Researcher: The target is a SufE family protein from Sphingomonadales.

Target sequence: MPLLFSDLADEWDAALDSDDRYRALIEFGRRLPPMDPALKTSATKVPGCSADVWVYPLEDNGLLRFQADSNADITRGVVAAIVSLVDGQTPAAILSTPIEAQLEALGLKRHLSANRTQGVPNMIARVREAAQRLAA

Starting minibinder sequence: SREAERRRQFREILERFPGQGLPLEVFYMVAANPEEGPEAPEALKEFFRRRLSPEQFREFEEAAAEIEAIFAQ

Folding the sequences together gives this model.
């Protein structure tokens, strides 16, 4: 079952309070497929995150697929949100995706602590660097 | 420097194995970091063996051997 950003956005917009928003994000992160342990290395670890976060792109017939995980439930939801915006797309589509604007439209930083969102720029950079490398 | 020379050798390998950039970058970084432990490069090879086509894996394995040689110097 594909991981759809619109599913998160729908639950987020329907949330009654901050606790419901946290629950929606945690549940969204639980939908990430398991990441192969071989890929959880220092090389795939995203720097600047207070939790451990791993992101690794794989090419599949001109599309990029992303494996990702985190050892913290809310942070796993955050990286799942980013992955849902780019997974299964061409490098060109990923590079033209307004990831920051989509996350800002949810108000993610307004509802989460700084240490849970401080790594978001580096998560996005990891995704864009992969797309840039394959587009070249 | 030693690191700069190793990066140059790696870039030369990448040029000879086009289309392998994503698997080889993660392999290089793991091979370069002894804190990963001796089993981490082998775990990556096994992951890619299952994921890549036989021809792609043969090319990956040839390139990975050259990368390992960089760090044996």
């Amino acid at each position: 079952m594909p991981l759809l950003f619109s599913d998160l956005a729908d639950e987020w917009d329907a949330a009654l309070d901050s606790d419901d928003r946290y629950r929606a994000l945690i549940e969204f992160g639980r939908r990430l497929p398991p990441m192969d342990p071989a890929l959880k290395t220092s090389a795939t670890k995203v720097p600047g995150c207070s939790a451990d976060v791993w992101v690794y792109p794989l090419e599949d017939n001109g599309l990029l697929r992303f494996q990702a995980d985190s050892n913290a439930d809310i942070t796993r939801g955050v990286v799942a949100a980013i992955v849902s915006l780019v997974d299964g797309q061409t490098p060109a589509a990923i590079l033209s995706t307004p990831i920051e604007a989509q996350l800002e439209a949810l108000g993610l930083k307004r509802h989460l602590s700084a240490n849970r969102t401080q790594g978001v720029p580096n998560m996005i950079a990891r995704v864009r660097e992969a797309a840039q490398r394959l587009a070249a | 420097s030693r690191e700069a020379e190793r990066r140059r050798q790696f870039r030369e390998i990448l040029e000879r194995f086009p289309g392998q950039g994503l698997p080889l970058e993660v392999f290089y970084m793991v091979a370069a970091n002894p804190e990963e432990g001796p089993e981490a490069p082998e775990a990556l090879k096994e992951f890619f063996r299952r994921r890549l086509s036989p021809e792609q894996f043969r090319e990956f394995e040839e390139a990975a051997a050259e990368i390992e040689a960089i760090f044996a110097q």

All structures and outcomes here come from computed predictions, with nothing measured.

What happens with tyrosine in place of the binder's Glu36 and lysine in place of its Phe47?

Modeller: Glu36, in a loop, rests against target Thr41 and hydrogen-bonds to Ser42, including its backbone. Phe47, on helix 3, lies against target Asp36, Leu39 and Leu58. The mutant ranks far lower than the start, and the model cannot place it reliably. Losing the hydrogen bonds or putting a charge among leucines could each be responsible. The start remains the template, the design that receives the next mutation.

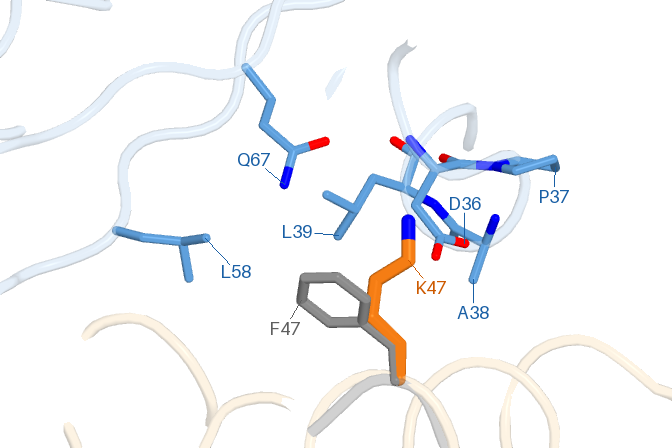
Lysine (orange) in place of Phe47 (gray), overlaid on the template's pose, with target residues in blue, including Asp36, Leu39 and Leu58. These views use one predicted model apiece and draw its polar contacts as dashes; the discussion ignores those that don't recur across predictions.

Researcher: What about phenylalanine in place of Leu22, with arginine in place of Gln56?

Modeller: Leu22, on helix 2, makes a backbone hydrogen bond to target Tyr56 and touches Pro57 and Leu134. The binder's Gln56, on helix 4, has no lasting contact. This mutant is a better predicted binder and becomes the template. Phe22 keeps the old contacts and adds target Glu59, Leu64, Ala130 and Arg133, while Arg56 only grazes Glu59. The ring probably fills a largely nonpolar patch more completely, though the two mutations cannot be credited separately.

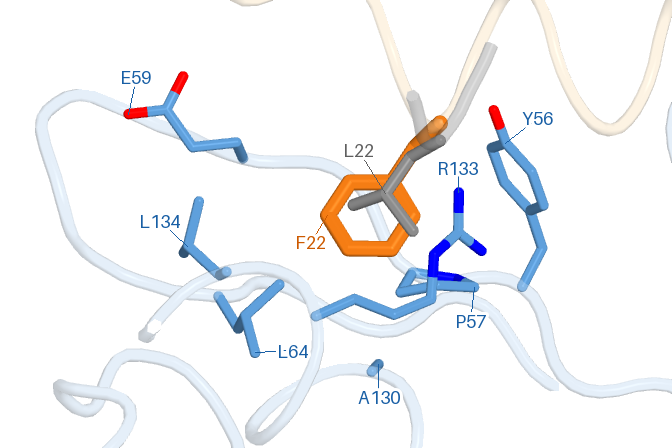
Phenylalanine in place of Leu22, near target Tyr56, Pro57, Leu64, Ala130 and Leu134.

Researcher: And glutamine in place of Arg51?

Modeller: Arg51, on helix 3, brushes target Leu58 and Gln67. The mutant ranks about level with the template, which is kept. Gln51 has just a faint contact with Gln67, suggesting that arginine's charge and reach matter little at this edge.

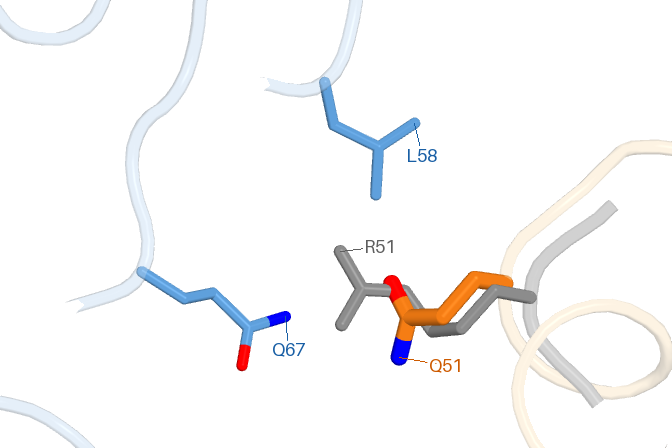
Glutamine in place of Arg51, beside target Leu58 and Gln67.

Researcher: How does histidine in place of Glu36 fare?

Modeller: Glu36 is the loop residue that meets target Thr41 and hydrogen-bonds to Ser42. The mutation is predicted to impair binding severely. His36 still touches Thr41, but its bonds to Ser42 are gone, as is the one from the binder's Asn33. New contacts elsewhere, with target Leu58, Gln67 and the Glu59 backbone, do not compensate. Histidine's ring probably cannot accept hydrogen bonds in the arrangement a carboxylate offers.

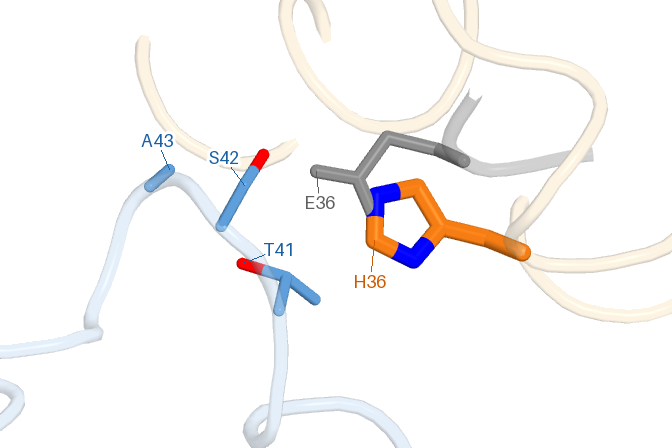
Histidine in place of Glu36, near target Thr41, Ser42 and Ala43.

Researcher: What does isoleucine in place of Phe48 do?

Modeller: Phe48, on helix 3, leans against target Tyr56. By the model, this mutant is far less likely to bind, and no dependable complex emerges. A shorter, branched side chain may fail to reach the tyrosine or to support the neighbouring binder helices, so being hydrophobic seems insufficient here.

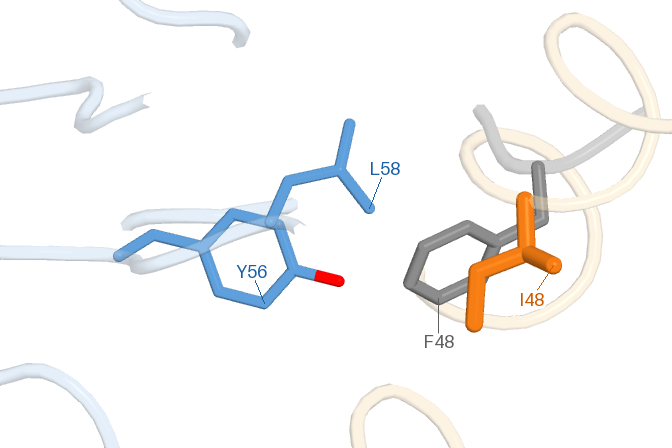
Isoleucine in place of Phe48, near target Tyr56 and Leu58.

Researcher: Suppose there is methionine in place of Glu36 and aspartate in place of Phe48?

Modeller: Glu36 engages target Thr41 and Ser42, and Phe48 meets Tyr56. The mutant ranks far below the template, with its position on the target unresolved. Methionine is a poor hydrogen-bond acceptor, and aspartate is costly to bury where a ring sat. Either could explain the result.

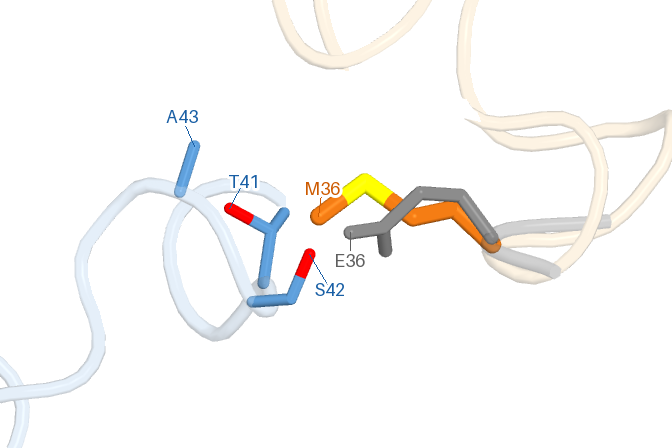
Methionine in place of Glu36, overlaid on the template's pose near target Thr41, Ser42 and Ala43.

Researcher: What about asparagine in place of Glu36, alone?

Modeller: Here a shorter, neutral amide replaces the carboxylate bonded to target Ser42. The mutant is predicted to bind much worse, and its placement is too uncertain to read contacts from. Asparagine can form hydrogen bonds, so polarity alone appears not to satisfy this site.

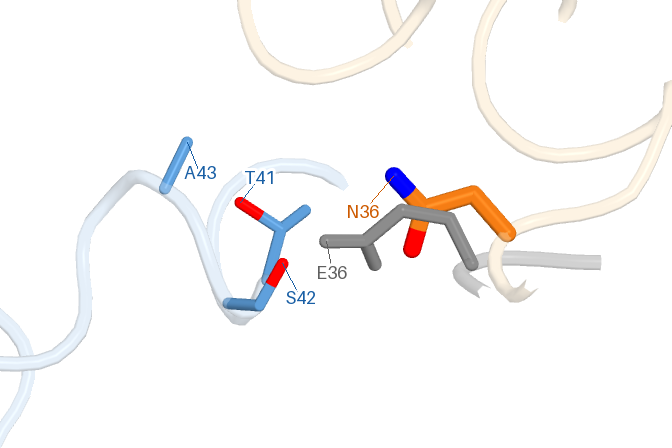
Asparagine in place of Glu36, beside target Thr41, Ser42 and Ala43.

Researcher: And aspartate in place of Glu36?

Modeller: This shortens the side chain facing target Thr41 and Ser42 by one carbon and retains its charge. The mutant ranks higher and is the new template. The binder's Asp36 preserves the hydrogen bonds and the Thr41 contact, and now also nestles against Ser42. The shorter chain may hold the carboxylate more snugly. Since asparagine is nearly the same size, the charged group looks like the deciding feature.

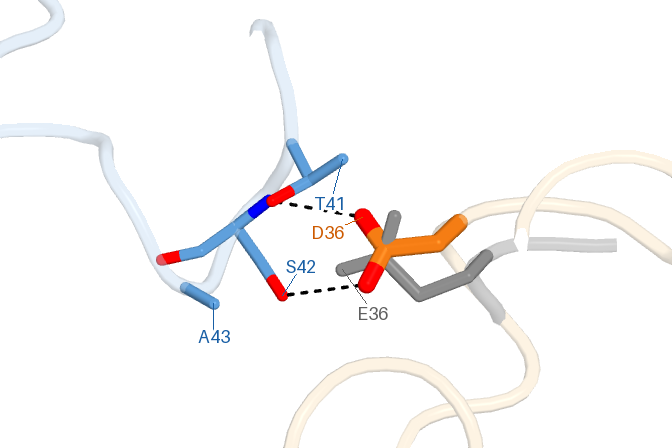
Aspartate in place of Glu36, beside target Thr41, Ser42 and Ala43.

Researcher: What follows from proline in place of Phe22 and asparagine in place of the binder's Asp36?

Modeller: Phe22 covers the patch around target Pro57 and Leu134 and bonds through its backbone to Tyr56, while Asp36 holds target Ser42. This is a far poorer predicted binder, with no trustworthy bound arrangement. Proline lacks both an aromatic ring and a backbone NH, but asparagine at 36 is already damaging alone, so proline's share is unknown.

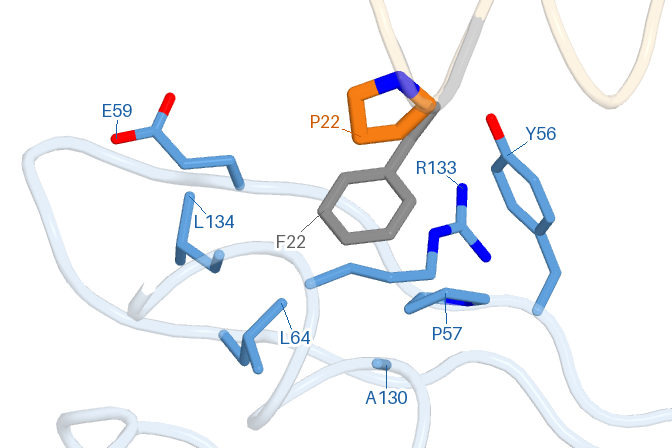
Proline in place of Phe22, overlaid on the template's pose near target Tyr56, Pro57 and Leu134.

Researcher: How about leucine in place of Val26?

Modeller: Val26, on helix 2, touches target Tyr56. The mutation is predicted to improve binding and joins the template. Leu26 reaches target Thr44 as well as Tyr56, and the binder's Leu44 now meets target Ala38. The extra carbon plausibly fills space that valine leaves open.

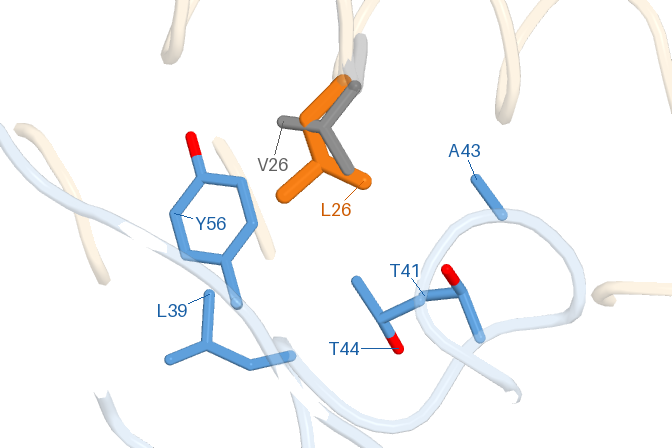
Leucine in place of Val26, near target Leu39, Thr44 and Tyr56.

Researcher: What about leucine in place of Val30, together with tyrosine in place of Arg50?

Modeller: Val30, on helix 2, sits against target Thr41, and Arg50, on helix 3, forms a salt bridge with target Asp36. The mutant ranks lower. Leu30 still touches Thr41, but Tyr50 finds no stable partner. Target Leu58 trades the binder's Phe47 for Phe22, Pro23 and Phe48, and target Ala38 loses the binder's Ala43 and Leu44. The missing salt bridge is a plausible cause, although the larger leucine may contribute.

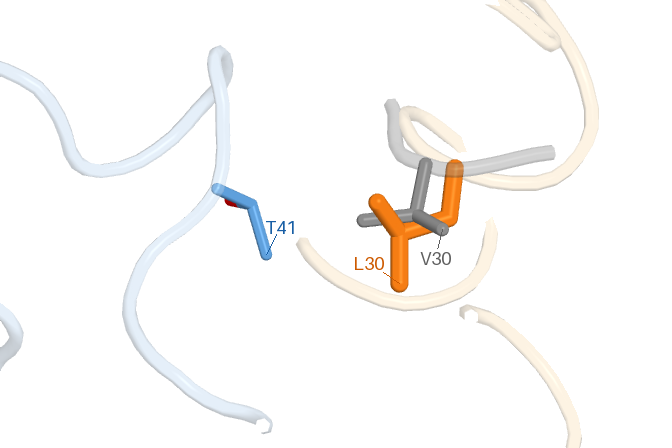
Leucine in place of Val30, beside target Thr41.

Researcher: And alanine in place of Glu3?

Modeller: Glu3, on helix 1, has no persistent contact with the target. Predicted binding is essentially unchanged, and the template keeps its glutamate. Ala3 has no partner either, as expected for a position away from the interface.

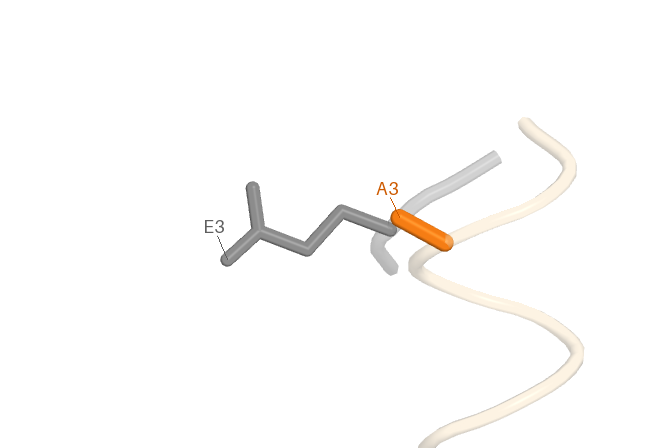
Alanine in place of Glu3, with no target residue near enough to show.

Researcher: What happens with methionine in place of Phe47?

Modeller: Phe47 spans target Asp36, Leu39 and Leu58. The mutant is less likely to bind, by the model. Met47 retains the first two and adds Ala38 but loses Leu58. The binder's Pro23 picks up Leu58, while its Ala43 leaves target Ala38. A flexible chain probably fills this space less well than a broad, rigid ring.

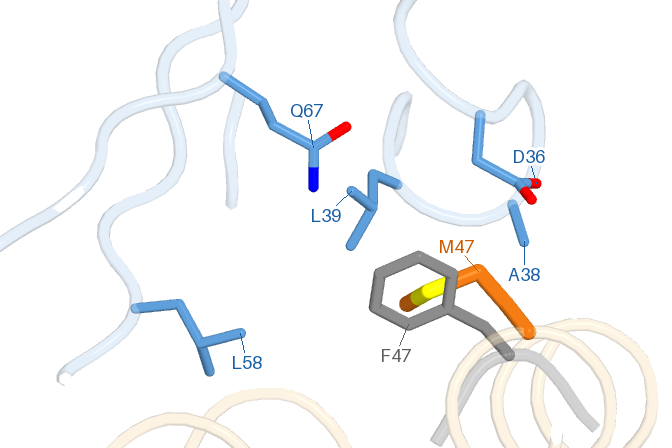
Methionine in place of Phe47, near target Asp36, Ala38, Leu39 and Leu58.

Researcher: How does arginine in place of Val30 fare?

Modeller: Val30 presents a small nonpolar surface to target Thr41. This mutant ranks much lower, and the model finds no convincing way to dock it. The likely difficulty is fitting a long, charged side chain where the two proteins lie close together.

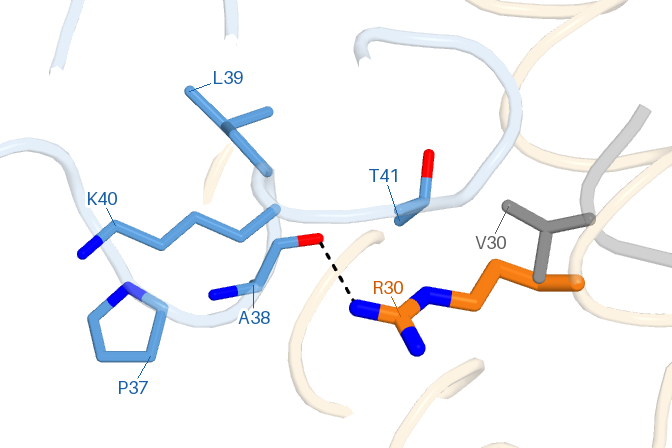
Arginine in place of Val30, near the target stretch from Pro37 to Thr41.

Researcher: What about methionine in place of the binder's Ala43 and phenylalanine in place of its Leu44?

Modeller: Both sit on helix 3 and touch target Ala38. Together the mutations are predicted to impair binding greatly, leaving no reliable picture of the complex. Added bulk may push the target away or disturb the binder's own core, but neither mutation can be singled out.

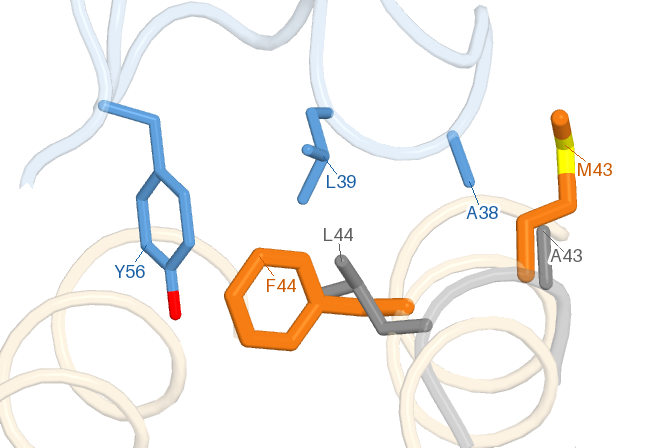
Methionine in place of Ala43 and phenylalanine in place of Leu44, near target Ala38, Leu39 and Tyr56.

Researcher: And isoleucine in place of Leu26?

Modeller: Leu26 lies against target Thr44 and Tyr56. The mutant ranks about the same, so leucine stays. Ile26 keeps both contacts and adds target Leu39. The site seems to accept either branching pattern at this size, and an extra contact need not bring a predicted gain.

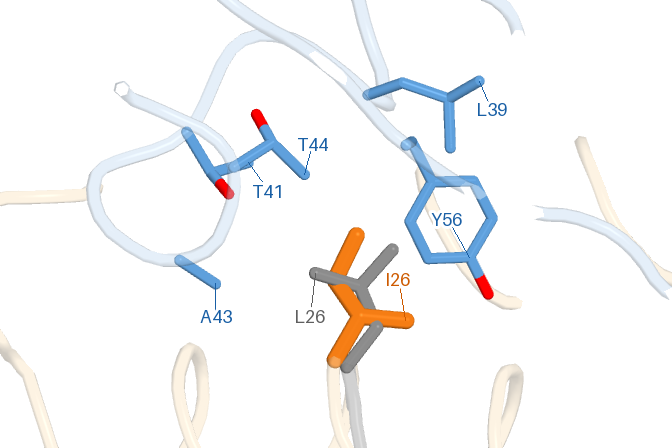
Isoleucine in place of Leu26, near target Leu39, Thr44 and Tyr56.

Researcher: What comes of tyrosine in place of Phe17, with leucine in place of Met29?

Modeller: Phe17, in a loop, has no regular target contact, and Met29, on helix 2, touches target Ala43. The mutant is about as likely to bind, by the model, and the template stands. Tyr17 remains unengaged and Leu29 still meets Ala43, so both conservative changes appear to preserve the old roles.

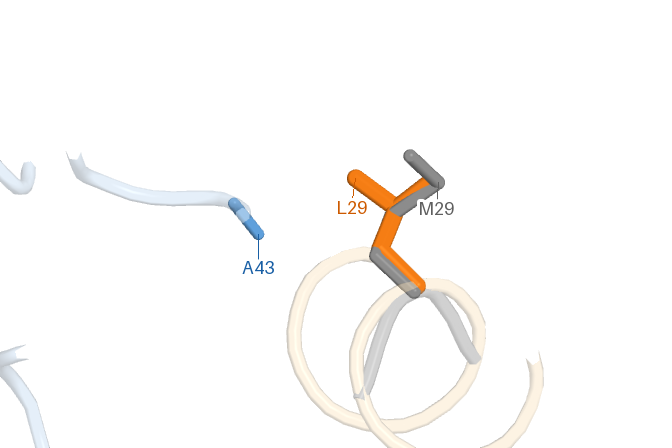
Leucine in place of Met29, beside target Ala43.

Researcher: How about phenylalanine in place of Leu26?

Modeller: Leu26 occupies the space by target Thr44 and Tyr56. The mutant is predicted to bind far worse. Phe26 touches both, plus target Ala43, and the binder's Glu25 gains contact with Arg133. However, Phe22 loses its backbone hydrogen bond to Tyr56, and the binder's Ala43 and Leu44 separate from target Ala38. The ring seems too large, levering other parts of the interface out of position.

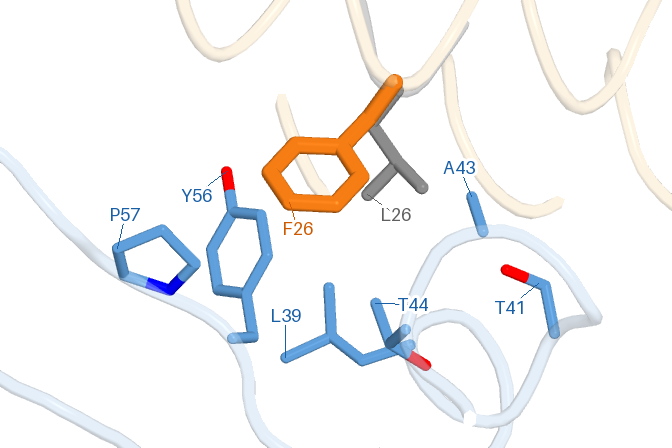
Phenylalanine in place of Leu26, near target Ala43, Thr44 and Tyr56.

Researcher: And serine in place of Asn33?

Modeller: Asn33, in a loop, hydrogen-bonds to target Ser42. The ranking hardly moves, and the template is retained. Ser33 only skims Ser42, the binder's Glu35 comes into contact with that serine, and the binder's Ala43 loses target Ala38. Asn33's bond appears dispensable, perhaps because the binder's Asp36 still holds Ser42.

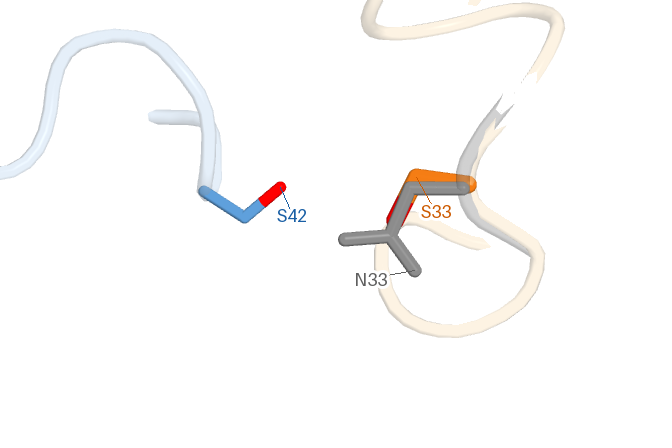
Serine in place of Asn33, beside target Ser42.

Researcher: Which design is best overall?

Modeller: It is the template with phenylalanine in place of Leu22, leucine in place of Val26, aspartate in place of Glu36 and arginine in place of Gln56. It ranks far higher than the start, and its interface is predicted with confidence.

Final sequence: SREAERRRQFREILERFPGQGFPLELFYMVAANPEDGPEAPEALKEFFRRRLSPERFREFEEAAAEIEAIFAQ

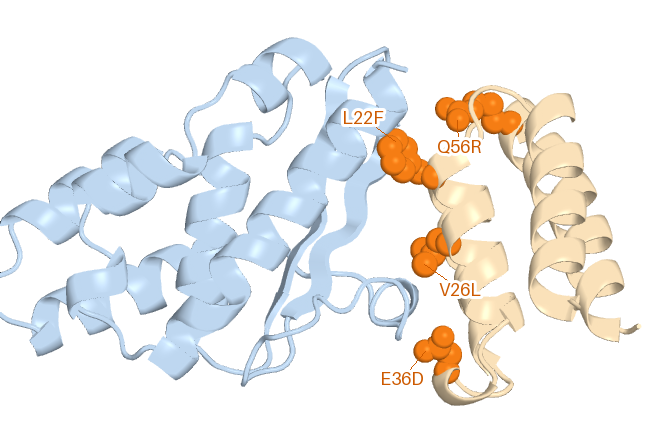
The whole final complex, with the target pale blue, the binder pale orange and side chains that differ from the start as orange spheres.

Researcher: What does this target want from a binder?

Modeller: The predictions favor a fitted hydrophobic surface around target Tyr56, with polar anchors at its edges. On helix 2, that means phenylalanine at 22, covering the target's Pro57, Leu64 and Leu134 patch and bonding through its backbone to Tyr56, though its gain is seen only alongside Arg56. Position 26 does best with leucine or isoleucine. On helix 3, phenylalanine is preferred at 47, against target Leu39 and Leu58, and at 48, against Tyr56.

The clearest polar preference is a carboxylate at binder position 36 facing target Ser42, with aspartate ahead of glutamate. The best design also keeps salt bridges from Glu25 to target Arg133 and from Arg50 to target Asp36, though neither is tested alone. Binder positions 3, 17, 29, 33 and 51 tolerate the changes tried.

The predictions disfavor neutral residues at binder position 36, losing the ring at 47 or 48, an aromatic ring at 26, arginine at 30, and enlarging 43 and 44 together. Extra bulk appears to help only where it leaves the existing hydrogen bonds and close contacts intact.